The target is a bacterial nuclear transport factor 2 family protein.

Target sequence: MASAVDLWHQCVENASLNPEMMTEDVVFHSPYVYTPIKGKINVSRYLEAAGMVFLNSNFRYIEEIIGDKQACLVFEVTINDLYVNGVDYLIWNDQQKLTEIRVFIRPFEALNEIKKFMVKYL

Starting nanobody, numbered sequentially: AVQLQASGGGFVQPGGSLRLSCAASGFTFKNYDMGWFRQAPGKEREFVSYILRFFGWTYYEDSVKGRFTISRDNSKNTVYLQMNSLRAEDTATYYCAAERFDLDNNPPITYWGQGTQVTVSS

Folding the sequences together gives this model.
Amino acid sequence: MASAVDLWHQCVENASLNPEMMTEDVVFHSPYVYTPIKGKINVSRYLEAAGMVFLNSNFRYIEEIIGDKQACLVFEVTINDLYVNGVDYLIWNDQQKLTEIRVFIRPFEALNEIKKFMVKYL
Amino acid sequence: AVQLQASGGGFVQPGGSLRLSCAASGFTFKNYDMGWFRQAPGKEREFVSYILRFFGWTYYEDSVKGRFTISRDNSKNTVYLQMNSLRAEDTATYYCAAERFDLDNNPPITYWGQGTQVTVSS
């Protein structure tokens, strides 16, 4: 059984979603708006849009803190000369399926501009 | 005007196969997620399959996994549903849909086709 973190890395590296990596009722908390995105298909749409914004550049994970059923994956990327530093906070169940994804981004000026780019792909 | 024209339905025996096509016009096809839904008489319309617009990630309702395959051809503005190992319970009107989300939780923009009848009977 592949770990949730391994499946997440495969998705990021290959722009390739494993349908079994998330539960049907997974919840995604974006860094831009309060209201969470619920459901595997809706979360997948958002992750695809994020892939268009983040994965066509020099995205990399620089630090990873992995617990029993949760992980913080710290990333850096430069998008249109904007420095972006953020955390992908992942929570999974006993079957190694993601149940919750939460993203944090700094600095503030990057957050504002990245939201505009995400809208293009949603 | 937006048009989604589904075709390829028909009468088929259990265990048989059909390939549905949905030709789209009036919008930029490559910017929309595409899906198939079905509605049997007296029942609510239900999700069948979905394919995302950028990386082509696919999703299937549990009862059709392994039997149905969704695909898209952006050069022909067409989405397909290959249906194999058909069963009586697959009998329904099949509708294609085009959807686009936005990040601010506005209702998605959804366009529906007219539907094509699939009848699976001995």
């Amino acid at each position: 059984m592949a770990s949730a973190v391994d499946l997440w890395h495969q998705c990021v590296e290959n722009a390739s979603l494993n349908p079994e990596m998330m539960t049907e009722d997974v919840v995604f908390h974006s860094p831009y708006v309060y209201t969470p995105i619920k459901g595997k298909i809706n979360v997948s749409r958002y992750l695809e849009a994020a892939g268009m914004v983040f994965l066509n550049s020099n995205f990399r994970y620089i630090e990873e803190i992995i617990g029993d059923k949760q992980a913080c994956l710290v990333f850096e990327v430069t998008i249109n000369d904007l420095y972006v530093n953020g955390v992908d906070y992942l929570i999974w169940n006993d079957q190694q399926k993601l149940t919750e994804i939460r993203v944090f981004i700094r600095p503030f000026e990057a957050l504002n501009e990245i939201k505009k780019f995400m809208v293009k792909y949603l | 005007a937006v048009q989604l024209q589904a075709s390829g339905g028909g009468f088929v025996q259990p265990g048989g196969s059909l390939r549905l096509s949905c030709a789209a016009s009036g919008f930029t096809f490559k910017n929309y997620d595409m899906g198939w839904f079905r509605q049997a008489p007296g029942k609510e319309r239900e999700f069948v399959s979905y394919i995302l617009r950028f990386f082509g990630w696919t999703y299937y309702e549990d009862s059709v996994k392994g039997r149905f395959t969704i695909s898209r051809d952006n050069s022909k503005n067409t989405v397909y549903l290959q249906m194999n190992s058909l069963r009586a319970e697959d009998t329904a009107t099949y509708y294609c849909a085009a959807e686009r989300f936005d990040l601010d939780n506005n209702p998605p923009i959804t366009y529906w086709g007219q539907g094509t009848q699939v009848t699976v009977s001995s």

All structures and outcomes below are predictions from a structural model, plausible but not verified by measurement.

## Design 1

Problem: How does R53P, in the binder's CDR2, compare with the starting design, our first reference?

Solution: It ranks about level and is not kept. Arg53 hydrogen-bonds to target Glu48 and the backbone of Tyr121 and Leu122, whereas proline rests against target Arg45. Binder Glu99 also loses its salt bridge to Arg45. New contacts, including a backbone hydrogen bond from binder Asn31 to Arg45, may compensate.

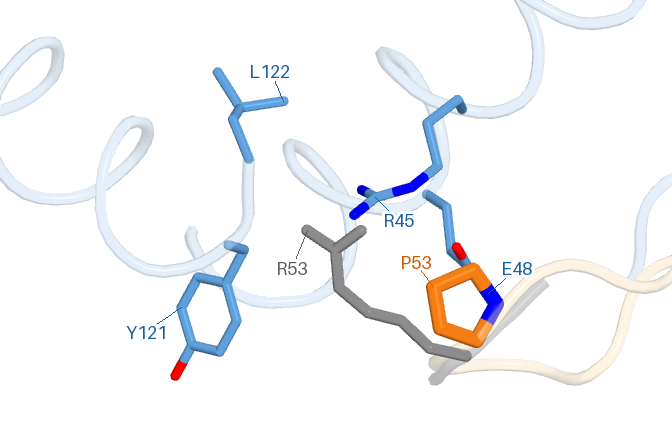
R53P beside target Arg45, Glu48, Tyr121 and Leu122, with the old side chain gray, the new orange and the target blue. Only one of the repeated predictions is pictured each time, with dashes for its possible hydrogen bonds; some don't hold up in repeat predictions, and the text doesn't count them.

## Design 2

Problem: What happens when R53H is paired with F101M in CDR3?

Solution: The design ranks far lower. In the reference, Arg53 reaches the target's C-terminus and Phe101 lies against target Asn42 and Arg45. The variant cannot be placed reliably, and neither replacement can be blamed alone.

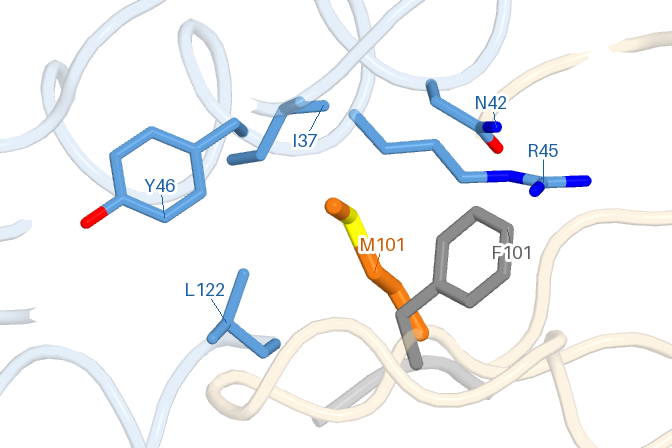
F101M with target Asn42, Arg45 and Tyr46.

## Design 3

Problem: Does F101Y change the ranking?

Solution: Hardly, so the reference stands. Tyrosine meets target Asn42 and Arg45 just as phenylalanine does, suggesting that the ring supplies the contact and the hydroxyl adds little.

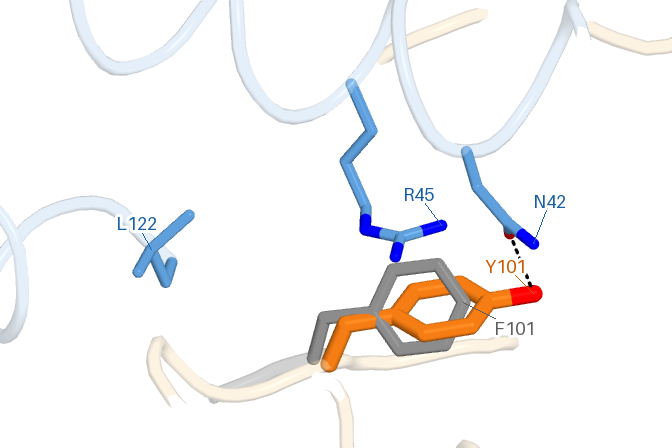
F101Y with target Asn42, Arg45 and Leu122.

## Design 4

Problem: How does CDR2 respond to the larger side chains of L52Y and F55W?

Solution: The modelled interface deteriorates sharply. Leu52 normally sits against Ser44, Arg45 and Glu48 on a target helix, while Phe55 covers target Ala15, Glu48, Gly51 and Met52. The variant has no dependable docking position. Crowding is a plausible cause, at either site or both.

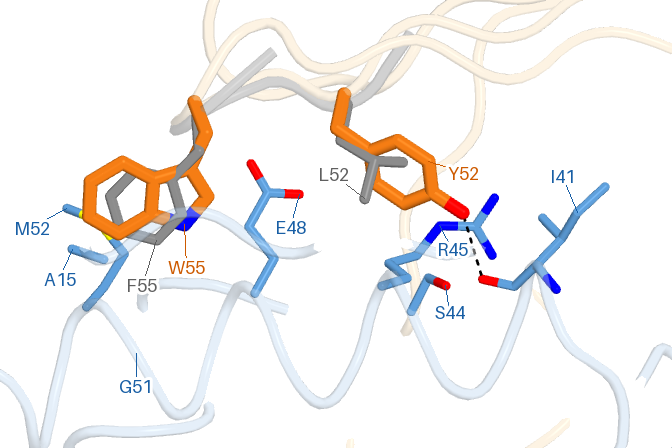
L52Y and F55W with target Ala15, Ser44, Arg45, Glu48, Gly51 and Met52.

## Design 5

Problem: What follows from F54G in CDR2?

Solution: The result is far inferior by the score. Phe54 lies against target Glu48, Met52 and Tyr121, and with glycine no convincing complex emerges. Removing the ring probably costs nonpolar contact and makes the loop more flexible.

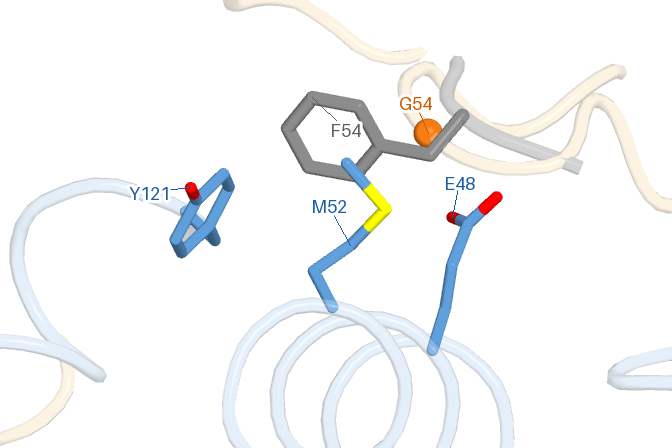
F54G with target Glu48, Met52 and Tyr121.

## Design 6

Problem: D102E lengthens an acidic side chain in CDR3. What is the effect?

Solution: The ranking is essentially unchanged, and Asp102 stays. Neither acid contacts the target consistently, so the extra methylene apparently reaches nothing useful.

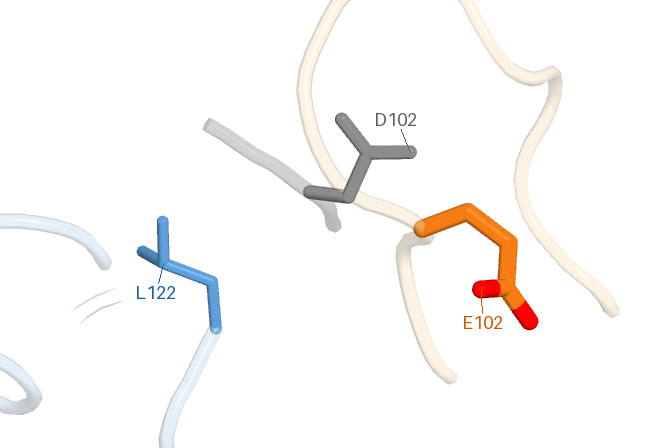
D102E with target Leu122.

## Design 7

Problem: How does T110V, late in CDR3, fare?

Solution: It is comparable by the score and is not adopted. Neither residue makes lasting contact with the target, which may be why exchanging a hydroxyl for a methyl matters little.

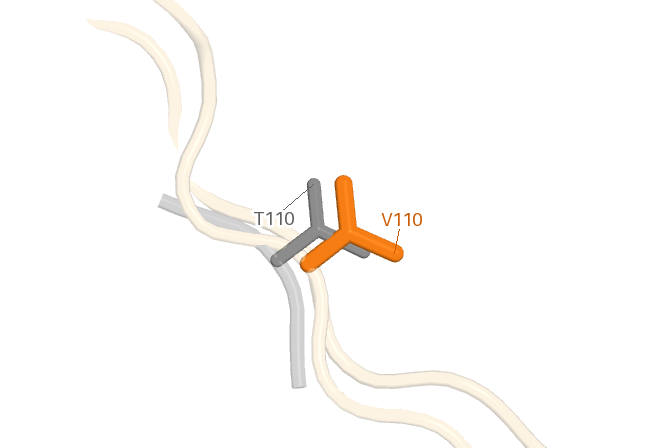
T110V, with no target residue near enough to draw.

## Design 8

Problem: What does adding a hydroxyl through F54Y do?

Solution: The modelled interface improves, and this design becomes the reference. Tyr54 preserves the ring's contacts with target Glu48, Met52 and Tyr121 and adds a hydrogen bond to the Tyr121 backbone. That bond may explain the gain, although it does not persist in later models. Elsewhere, binder Tyr59 picks up target Pro19, while binder Arg53 stops resting against Leu122.

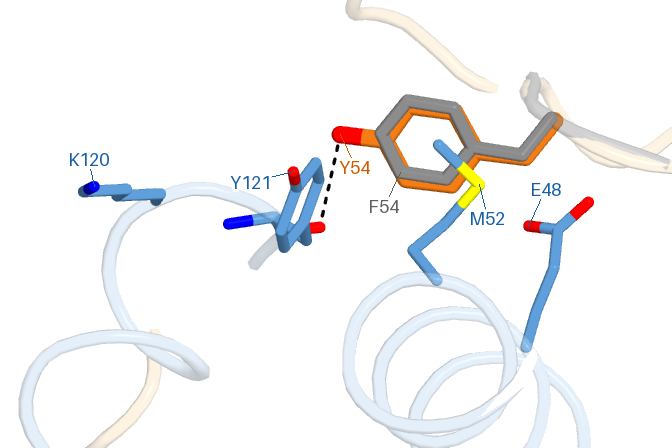
F54Y with target Glu48, Met52, Lys120 and Tyr121.

## Design 9

Problem: With Tyr54 in place, how does the charge reversal R53D rank?

Solution: Far lower. Arg53 hydrogen-bonds to the backbone of target Leu122 but sits near the like charge of target Arg45, so an acid might seem attractive. Yet the variant finds no reliable placement. Since proline is tolerated in Design 1, losing arginine is unlikely to be the whole cause. Repulsion from target Glu48 may contribute.

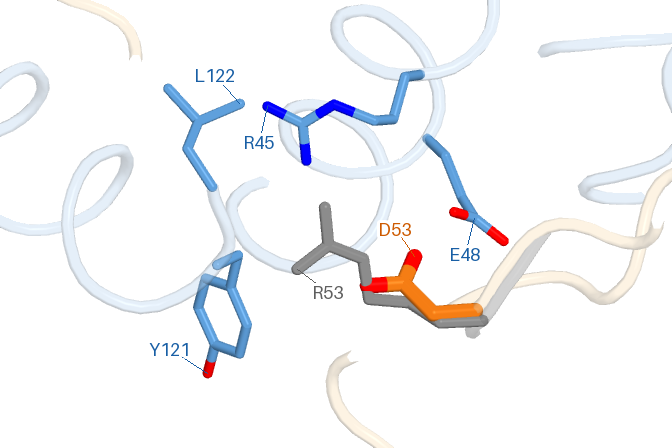
R53D laid onto the reference's pose, with target Arg45, Glu48, Tyr121 and Leu122.

## Design 10

Problem: What comes of L52D in CDR2?

Solution: The modelled interface deteriorates severely. Leu52 nestles against target Ser44 and Glu48, whereas the aspartate variant cannot be docked with confidence. A partly buried carboxylate beside Glu48 would probably suffer both repulsion and loss of hydration.

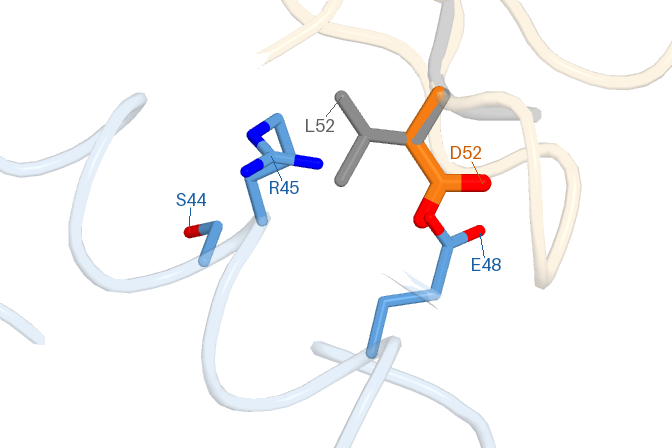
L52D laid onto the reference's pose, with target Ser44, Arg45 and Glu48.

## Design 11

Problem: How do D102T and P108K, both in CDR3, perform together?

Solution: The pair is superior by the score, and both enter the reference. Neither original residue touches the target steadily. Thr102 now grazes target Tyr46 and Leu122, while Lys108 has no regular partner. Binder Leu103 gains contact with target Val33, and binder Asn105 with target Asn42. The loop may settle differently, but neither replacement can be credited separately.

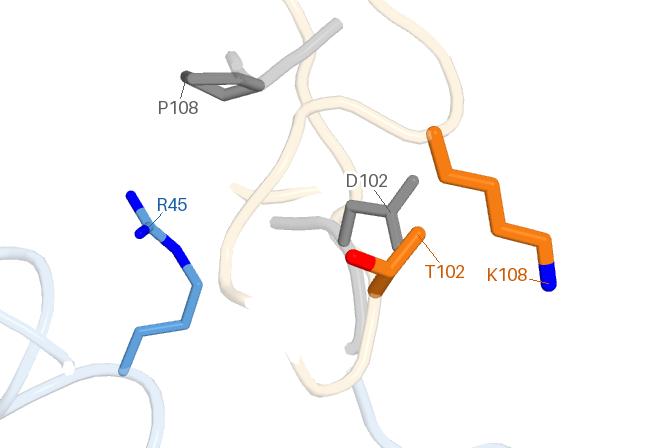
D102T and P108K with target Arg45.

## Design 12

Problem: What is the consequence of D33G in CDR1?

Solution: This design ranks much lower. Asp33 forms a salt bridge with target Arg45, while glycine makes no stable contact, and binder Tyr59 also loses target Leu17. The bridge appears to outweigh any cost of placing Asp33 near target Glu48.

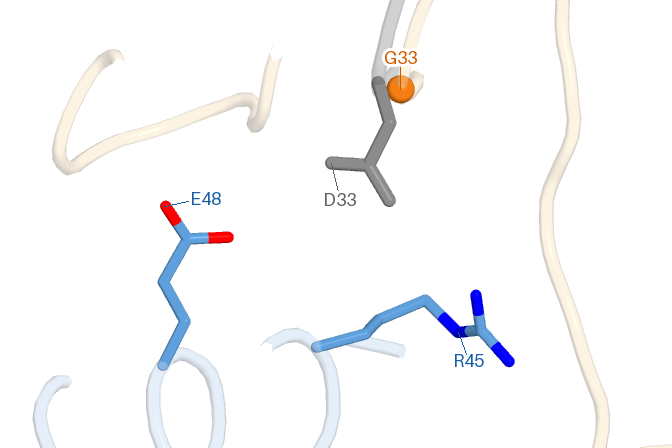
D33G with target Arg45 and Glu48.

## Design 13

Problem: E99D shortens an acidic side chain in CDR3. How does it compare?

Solution: It is inferior by the score. Glu99 only brushes target Arg45 in the reference, whereas Asp99 forms a salt bridge with it. The contacts therefore do not explain the decline: an added charge pair is no guarantee of improvement.

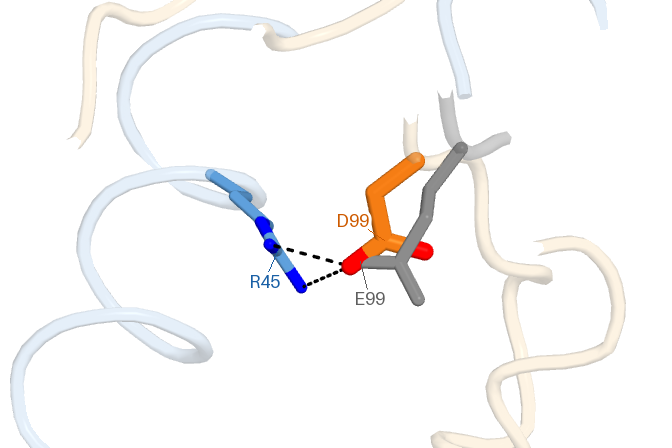
E99D with target Arg45.

## Design 14

Problem: Where does Y54L, in CDR2, leave the design?

Solution: It ranks far below the reference. Leucine still touches target Glu48 and Tyr121 but misses Met52, and binder Trp57 no longer packs against target Cys11 and Ala15. Taken with the glycine, phenylalanine and tyrosine results, this suggests that the site needs an aromatic ring's reach and flat shape as well as hydrophobicity.

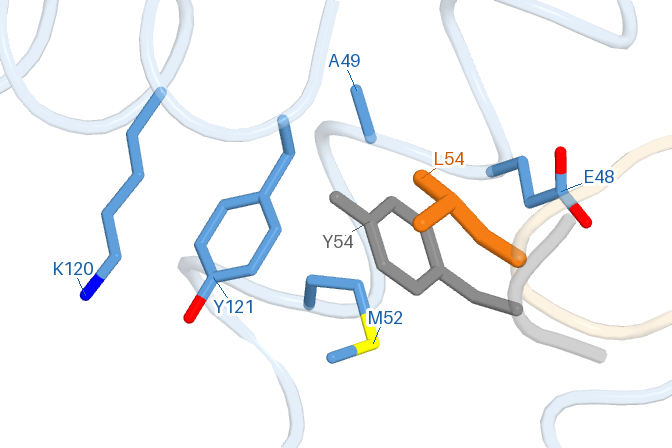
Y54L with target Glu48, Met52 and Tyr121.

## Design 15

Problem: What does N105G do in CDR3?

Solution: The modelled interface improves, and the replacement is kept. Asn105 touches target Ile37 and Asn42 and hydrogen-bonds to Arg45, while glycine merely skims Ile37. These losses do not explain the gain, but binder Asp104 now meets target Thr35, so glycine may allow a more comfortable loop shape.

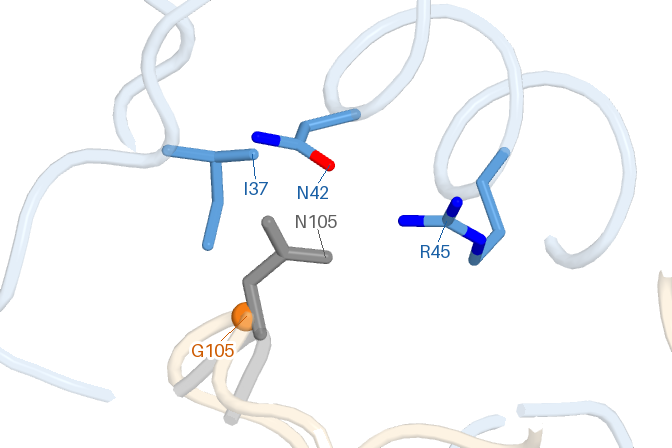
N105G with target Ile37, Asn42 and Arg45.

## What the predictions favor

The best design is Design 15, which carries F54Y, D102T, N105G and P108K. It ranks far higher than the start, with a confidently predicted interface.

Final sequence: AVQLQASGGGFVQPGGSLRLSCAASGFTFKNYDMGWFRQAPGKEREFVSYILRYFGWTYYEDSVKGRFTISRDNSKNTVYLQMNSLRAEDTATYYCAAERFTLDGNPKITYWGQGTQVTVSS

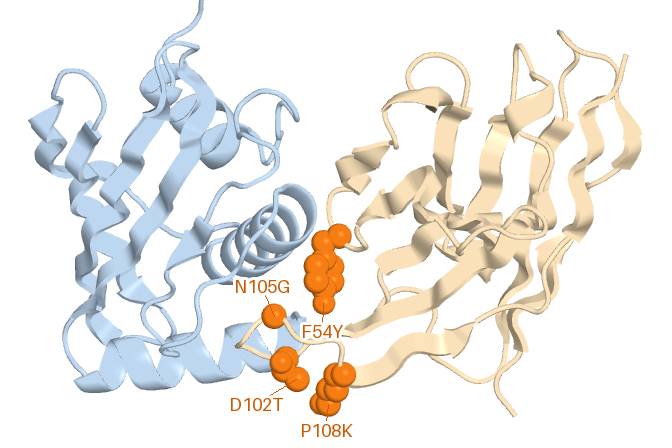
The final complex, with the target pale blue, the binder pale orange and side chains that differ from the start as orange spheres.

The predictions favor an aromatic CDR2 spread over the target helix around Ser44, Glu48 and Met52. Binder position 54 does best with a ring, tyrosine ahead of phenylalanine, and leucine suits position 52. Binder Phe55, Trp57 and Tyr59 make broad contacts, though none is varied alone. Target Arg45 is best met by an acid at binder position 33, with either phenylalanine or tyrosine at 101 alongside.

Further along CDR3, the models prefer Gly105 and the pairing of Thr102 with Lys108, with Leu103 lying against target Tyr32, Val33, Lys115 and Val119. They disfavor aspartate at binder positions 52, 53 and 99, glycine at 33, loss of the ring at 54, and the combinations L52Y with F55W and R53H with F101M.